Scientist: The target is a Sel1 repeat family protein from Mortierellaceae: MEWYLKAASQGCAAAQINIGVLYEQGHGVPQDYAQAADWYFRAARHGLVDAQHNIGVFFELGQGLPQDYSKAMEWYQKAAEKGHLGSRERLVALKEQGHGVRKDTKKQGILRRFFN

The starting minibinder is: SLVAKEITKLVKNLFDEVASYMLKNDSEEELIAYAEKKSKELEEAKKSYLAGAKSEEQKDEIERVFFFMTVRQVAKVSKELAKAEKEKEKKENN

Co-folded model of the target and the binder:
């Protein structure tokens, strides 16, 4: 943990995703999906494709983030555009399951339009 | 950190106001204008915090806190709007 934290504080995206994995699995720290999401977001901001995919998974499953298929598909798309095959497969599967369309009320739609 | 706590409170308060307004108002035009105004206020607040940041680490923290708080607050308000609409439909059908 400490070695990864030192490298991550210096902006190493690989160390940041590794810390995220430790929190997701509860290895060396208590399992904490919210912390895992935070570390994956740090890595994803540096363009790490695997981290972008993992954020998609967290939105899809509602782990550490509120469950949201449309958000999951946005993050999968980011990773898929960079060649991440697993994200492309999840995108296809979610579209086939009909999850590309929200069933929002009028007010919910307005909320999401401006605070997406 | 203190900045993170300030942003957390700011975003929560902003979305409490948004929820209160949207629950009370049924005009689509007014709801759109209001949501656009509050979205701009949130973005300007984020820009202000980023401008005052002293390091790349603090800028990154600011971005993360705004992102995660906004996601969570949107989900919370969305559930409140859905619940209110369900209760309204129930009364109209009875």
């Amino acid at each position: 943990m400490e070695w990864y934290l030192k490298a991550a504080s210096q902006g190493c995206a690989a160390a940041q995703i590794n810390i995220g994995v430790l929190y997701e699995q509860g290895h060396g720290v208590p399992q904490d999906y919210a912390q895992a999401a935070d570390w994956y977001f740090r890595a994803a901001r540096h363009g790490l494709v695997d981290a972008q995919h993992n954020i998609g998974v967290f939105f899809e499953l509602g782990q550490g983030l509120p469950q949201d298929y449309s958000k999951a598909m946005e993050w999968y798309q980011k990773a898929a555009e960079k060649g991440h095959l697993g994200s492309r497969e999840r995108l296809v599967a979610l579209k086939e399951q009909g999850h590309g369309v929200r069933k929002d009320t009028k007010k919910q739609g307005i909320l999401r339009r401006f605070f997406n | 950190s203190l900045v993170a706590k300030e942003i957390t409170k700011l975003v929560k308060n902003l979305f409490d106001e948004v929820a209160s307004y949207m629950l009370k108002n049924d005009s689509e035009e007014e709801l759109i204008a209001y949501a656009e105004k509050k979205s701009k206020e949130l973005e300007e607040a984020k820009k202000s915090y980023l401008a005052g940041a002293k390091s790349e680490e603090q800028k990154d923290e600011i971005e993360r806190v705004f992102f995660f708080m906004t996601v969570r607050q949107v989900a919370k308000v969305s559930k409140e709007l859905a619940k209110a609409e369900k209760e309204k439909e129930k009364k109209e059908n009875n």

Colleague: All the structures and outcomes here are predicted rather than measured.

Scientist: The first candidate is A35V. Ala35, in the binder's second helix, rests against target Phe114. What happens?

Colleague: It ranks higher and becomes the parent. Val35 keeps Phe114 and also reaches target Ile110 and Phe115. The branched side chain probably fills space that alanine leaves empty beside this hydrophobic patch.

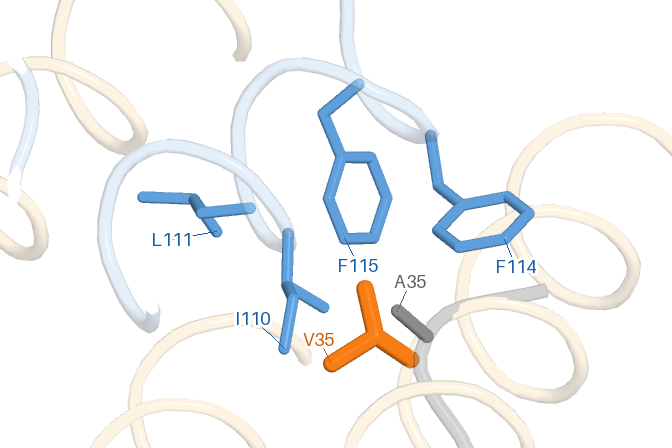
A35V, with the old side chain gray, the new one orange, and target Ile110, Leu111, Phe114 and Phe115 blue. Only one of the repeated predictions is pictured each time, with dashes for its possible hydrogen bonds; the description keeps to bonds found in a majority of the models.

Scientist: What about E36K/V74A/E85K? Binder Glu36, in helix 2, touches target Phe114. In helix 3, Val74 meets target Leu111 and Phe115, and Glu85 meets target Thr105.

Colleague: The modelled interaction gets weaker, so the parent stays. Both lysines keep the old contacts, but Ala74 hardly reaches its partners, and binder Ser78 loses a hydrogen bond to target Arg112. Lost hydrophobic packing is a plausible cause, though the edits can't be separated.

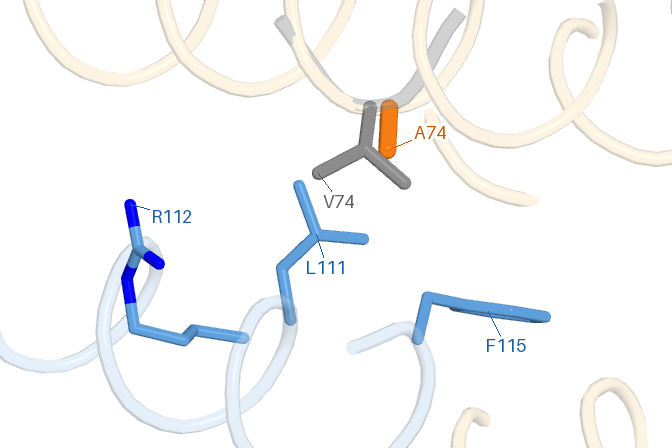
V74A beside target Leu111, Arg112 and Phe115.

Scientist: I32E puts a charge in helix 2, where Ile32 lies against target Ile110 and Phe114. How does it fare?

Colleague: The predicted effect is positive, and the edit is carried forward. Glu32 keeps Ile110, leaves Phe114 and forms a salt bridge with target Arg113, which likely contributes to the gain. Meanwhile, binder Leu14, Phe15 and Val18 in helix 1 switch from target Phe115 to Phe114.

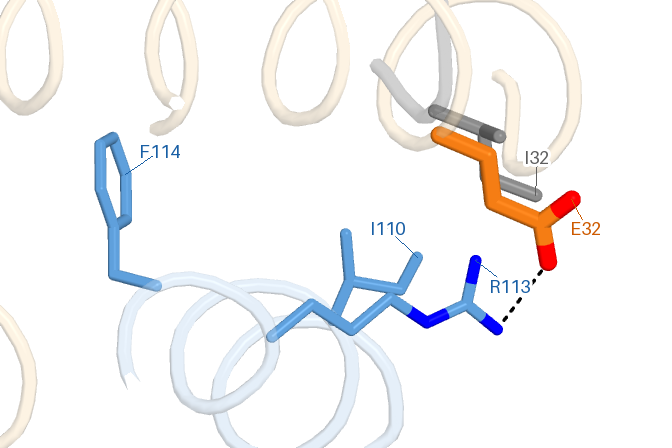
I32E with target Ile110, Arg113 and Phe114.

Scientist: R64E reverses a charge in helix 3. Arg64 makes a salt bridge with target Asp38 and touches target Phe41 and the similarly charged Arg42. What is the outcome?

Colleague: The candidate ranks far lower and is dropped. It has no reliable placement on the target, so its contacts can't be read. Glutamate might suit Arg42, but it would replace attraction to Asp38 with repulsion, which may matter more.

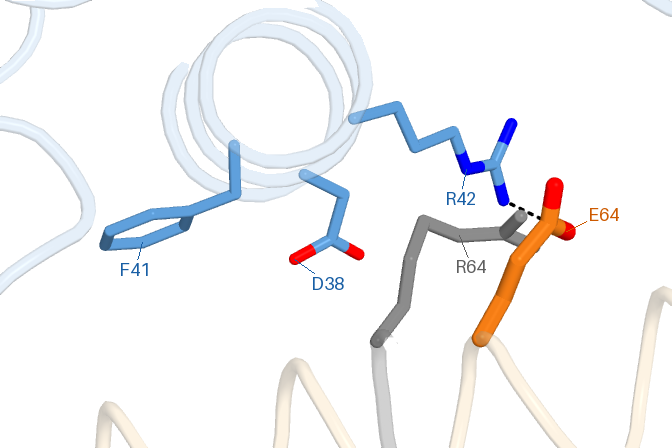
R64E near target Asp38, Phe41 and Arg42.

Scientist: Next door, binder Glu63 leans on target Arg45. What does E63D do?

Colleague: The ranking is essentially unchanged, and the parent keeps Glu63. Asp63 still touches Arg45 and adds a salt bridge to it. A new charge pair need not bring a net gain, perhaps because both partners give up some contact with water.

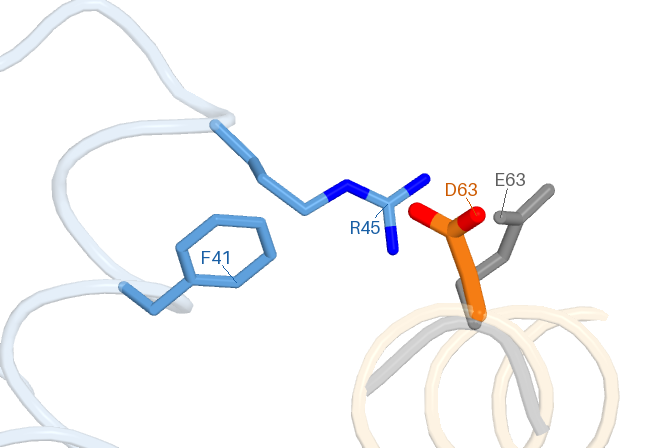
E63D alongside target Phe41 and Arg45.

Scientist: V35G removes the helix 2 side chain that now contacts target Ile110 and Phe114. What follows?

Colleague: This edit is expected to hurt, so Val35 stays. Gly35 only grazes target Phe114 and Phe115, and binder Phe15 and Val18 return to Phe115. Valine outranks both alanine and glycine, which suggests that nonpolar bulk matters here. Glycine may also loosen the helix.

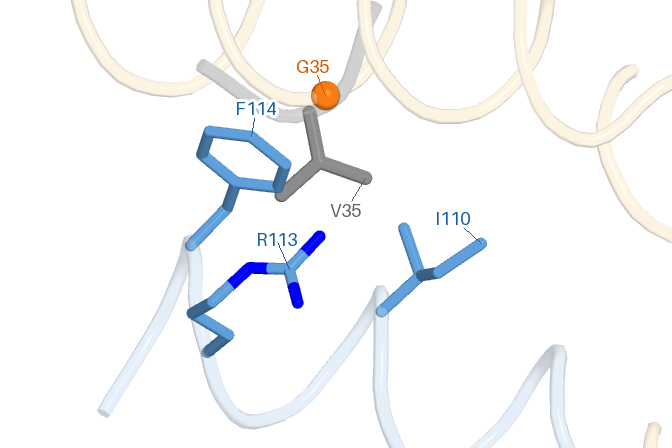
V35G with target Ile110, Arg113 and Phe114.

Scientist: And R64K? It keeps the positive charge where binder Arg64 pairs with target Asp38 and lies along Phe41 and Arg42.

Colleague: The predicted effect is strongly negative, and Arg64 remains. As with glutamate, no trustworthy binding arrangement emerges. Charge alone seems insufficient: the site probably depends on arginine's reach and its flat guanidinium group, which can hydrogen bond to a carboxylate while lying against neighbouring side chains.

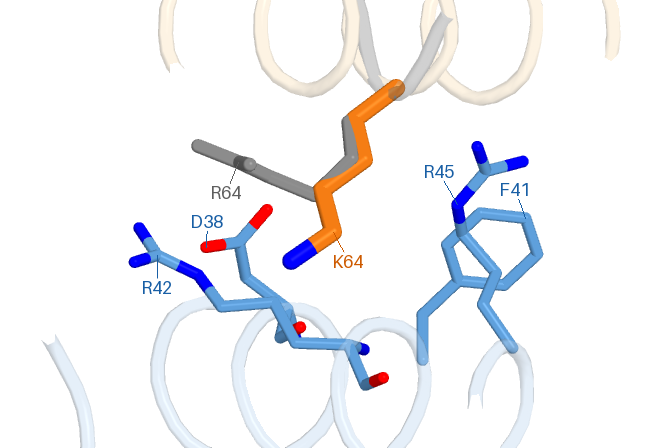
R64K laid onto the parent's pose, with target Asp38, Phe41, Arg42 and Arg45.

Scientist: Consider F15Y/D60N/A82L. Phe15 in helix 1 touches target Phe114. In helix 3, Asp60 has a salt bridge to target Arg45, and Ala82 just brushes target Gln108.

Colleague: The modelled interaction gets much weaker, and none of these is kept. Tyr15 moves to target Phe115, along with binder Leu14 and Val18. Asn60 holds Arg45 through a hydrogen bond instead, and Leu82 scarcely reaches target Thr105 and Gln108. Binder Glu28 also loses target Lys106. The missing charge pair or the shifted packing could be responsible, but no edit is isolated.

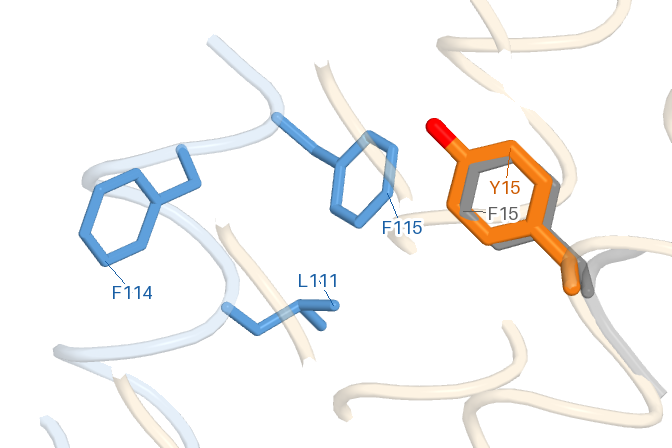
F15Y near target Leu111, Phe114 and Phe115.

Scientist: E63Y/R72F/A82G lies entirely in helix 3. Glu63 touches target Arg45, Arg72 hydrogen bonds to the backbone of target Gly64 and meets Pro66, and Ala82 skims target Gln108. How does it compare?

Colleague: The modelled interaction gets stronger, making this the new parent. Tyr63 rests on Arg45, Phe72 keeps Pro66 without the hydrogen bond, and Gly82 stays marginal. Aromatic rings often sit well against arginine and proline, so either might contribute, but this candidate can't assign the credit.

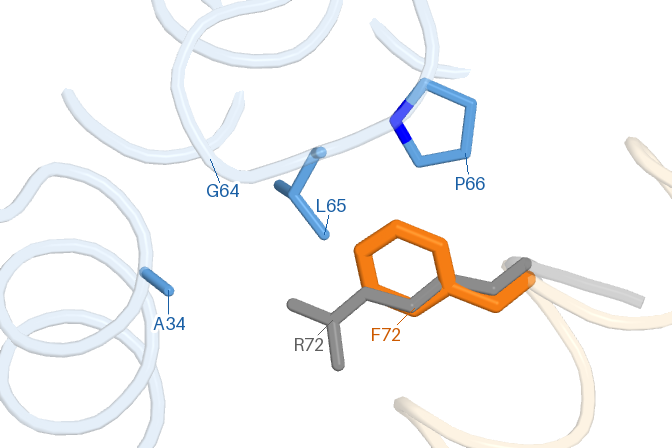
R72F with target Ala34, Gly64, Leu65 and Pro66.

Scientist: N25Q lengthens a residue in the loop between the binder's first two helices. Asn25 has a backbone hydrogen bond with target Lys107. Does it matter?

Colleague: It ranks lower, so Asn25 stays. Gln25 retains that bond, and the local contacts don't explain the drop. Further away, binder Leu14, Phe15 and Val18 shift from target Phe114 to Phe115.

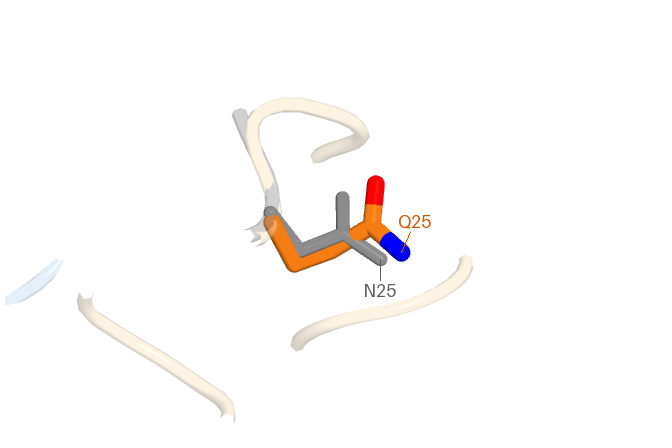
N25Q, with no target residue near enough to be drawn.

Scientist: In helix 1, Met22 contacts target Lys107, Ile110 and Leu111, with a backbone hydrogen bond to Lys107. What about M22L?

Colleague: The predicted effect is about neutral, and the parent is unchanged. Leu22 keeps the hydrogen bond and Leu111 but gives up the other packing, which suggests that methionine's extra reach adds little.

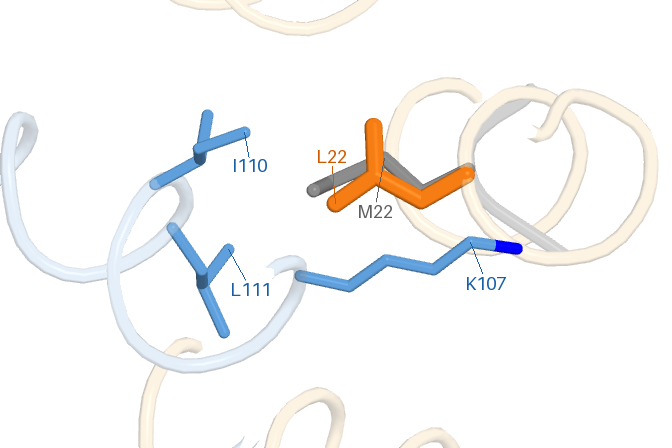
M22L beside target Lys107, Ile110 and Leu111.

Scientist: How does L42I/F72S/E85L do? Leu42 in helix 2 meets target Phe114, while Phe72 and Glu85 in helix 3 meet target Pro66 and Thr105, respectively.

Colleague: Together they are expected to hurt badly, and they are discarded. The binder's position is too uncertain to describe new contacts. Serine would remove the ring against Pro66, and isoleucine's branching could disturb packing near Phe114, but any of the edits may share the blame.

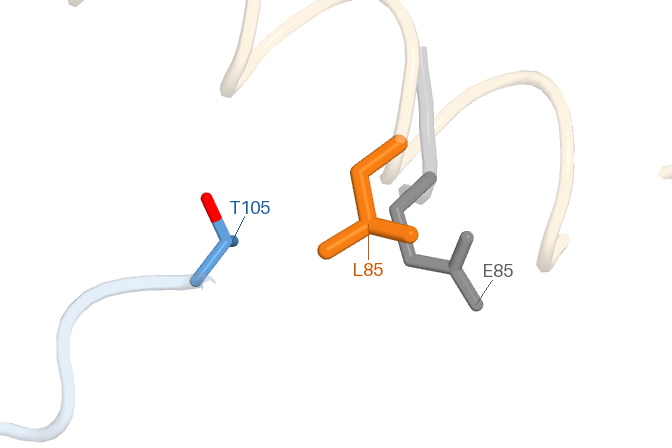
E85L with target Thr105.

Scientist: L23K adds a charge to helix 1, where Leu23 makes only glancing contact with target Lys107. What changes?

Colleague: The modelled interaction holds roughly steady, and the edit isn't adopted. Lys23 is just as peripheral, which probably explains the tolerance. Binder Leu81 loses its contact with target Gln108 at no evident cost.

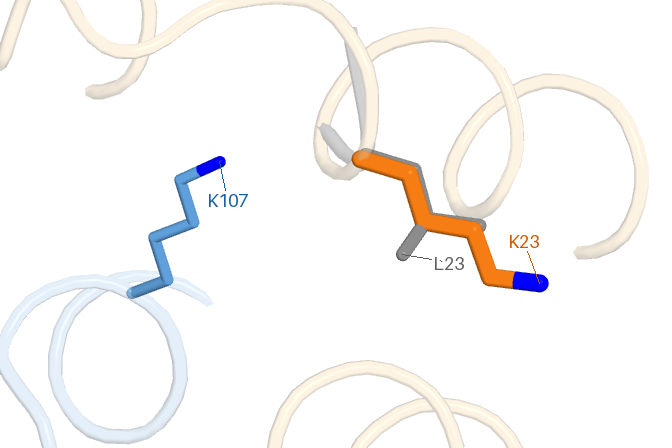
L23K near target Lys107.

Scientist: Take L23Y/K38I/Y63Q. Binder Leu23 grazes target Lys107, Lys38 in helix 2 lies against target Phe114, and Tyr63 in helix 3 against target Arg45.

Colleague: This candidate ranks far below the parent, which stays, and it yields no dependable model of the complex. Positions 23 and 63 each tolerate another substitution, which might point to Lys38. But those are different side chains, and losing the Tyr63 ring could matter too, so the cause remains open.

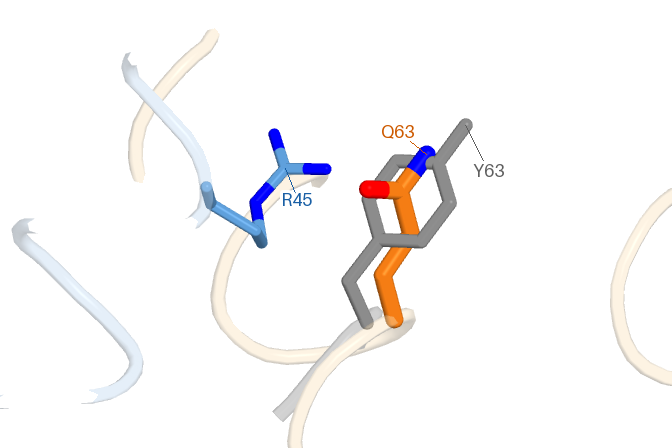
Y63Q laid onto the parent's pose, beside target Arg45.

Scientist: E32Y puts a ring in helix 2, where Glu32 touches target Ile110 and forms a salt bridge with Arg113. Which way does it go?

Colleague: The predicted effect is negative, so Glu32 is retained. Tyr32 trades both partners for target Phe114, while helix 1 leaves Phe114 and binder Leu14 and Phe15 move to target Phe115. Glutamate outranks both isoleucine and tyrosine, plausibly because it pairs with Arg113 and leaves Phe114 free for helix 1.

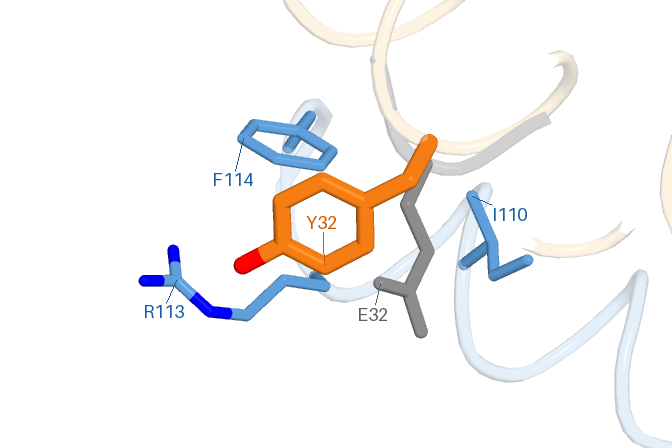
E32Y with target Ile110, Arg113 and Phe114.

Scientist: G82A restores alanine in helix 3, where Gly82 hardly contacts target Gln108. What is the result?

Colleague: It ranks about level, and the parent keeps Gly82. Ala82 hardly contacts Gln108 either. The gain from E63Y/R72F/A82G therefore probably comes from Tyr63, Phe72 or both.

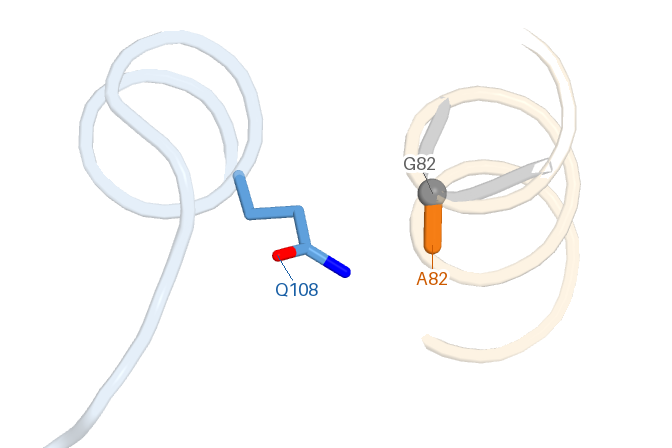
G82A beside target Gln108.

Scientist: Which design comes out best overall?

Colleague: The one carrying I32E/A35V/E63Y/R72F/A82G. It ranks far higher than the start, with a confidently predicted interface: SLVAKEITKLVKNLFDEVASYMLKNDSEEELEAYVEKKSKELEEAKKSYLAGAKSEEQKDEIYRVFFFMTVFQVAKVSKELGKAEKEKEKKENN

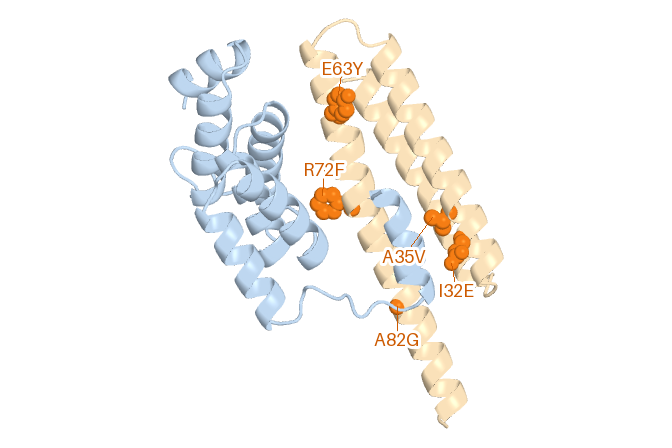
The whole final complex, with the target pale blue, the binder pale orange and the side chains that differ from the start as orange spheres.

Scientist: So what does this target want from a binder?

Colleague: The predictions favor nonpolar cover for target Ile110, Leu111, Phe114 and Phe115. That means valine rather than something smaller at binder position 35, with Leu14, Phe15, Val18 and Leu42 around target Phe114, and Val74 against target Leu111 and Phe115. At the edge of this patch, they favor glutamate at binder position 32 to pair with target Arg113.

On the target's other contact surface, they favor arginine at binder position 64, facing target Asp38. Binder Phe67 and Phe68 cover target Phe41, and binder Asp60 pairs with target Arg45, though none of these is tested alone. Aromatic rings at binder positions 63 and 72, against target Arg45 and Pro66, are favored as a combination. Binder positions 22, 23 and 82 show some latitude.

The predictions argue against lysine or glutamate at binder position 64, glycine at 35, tyrosine at 32 and glutamine at 25. They also suggest watching for helix 1 moving from target Phe114 to Phe115, a shift that accompanies several lower-ranked candidates, although it may not be the cause.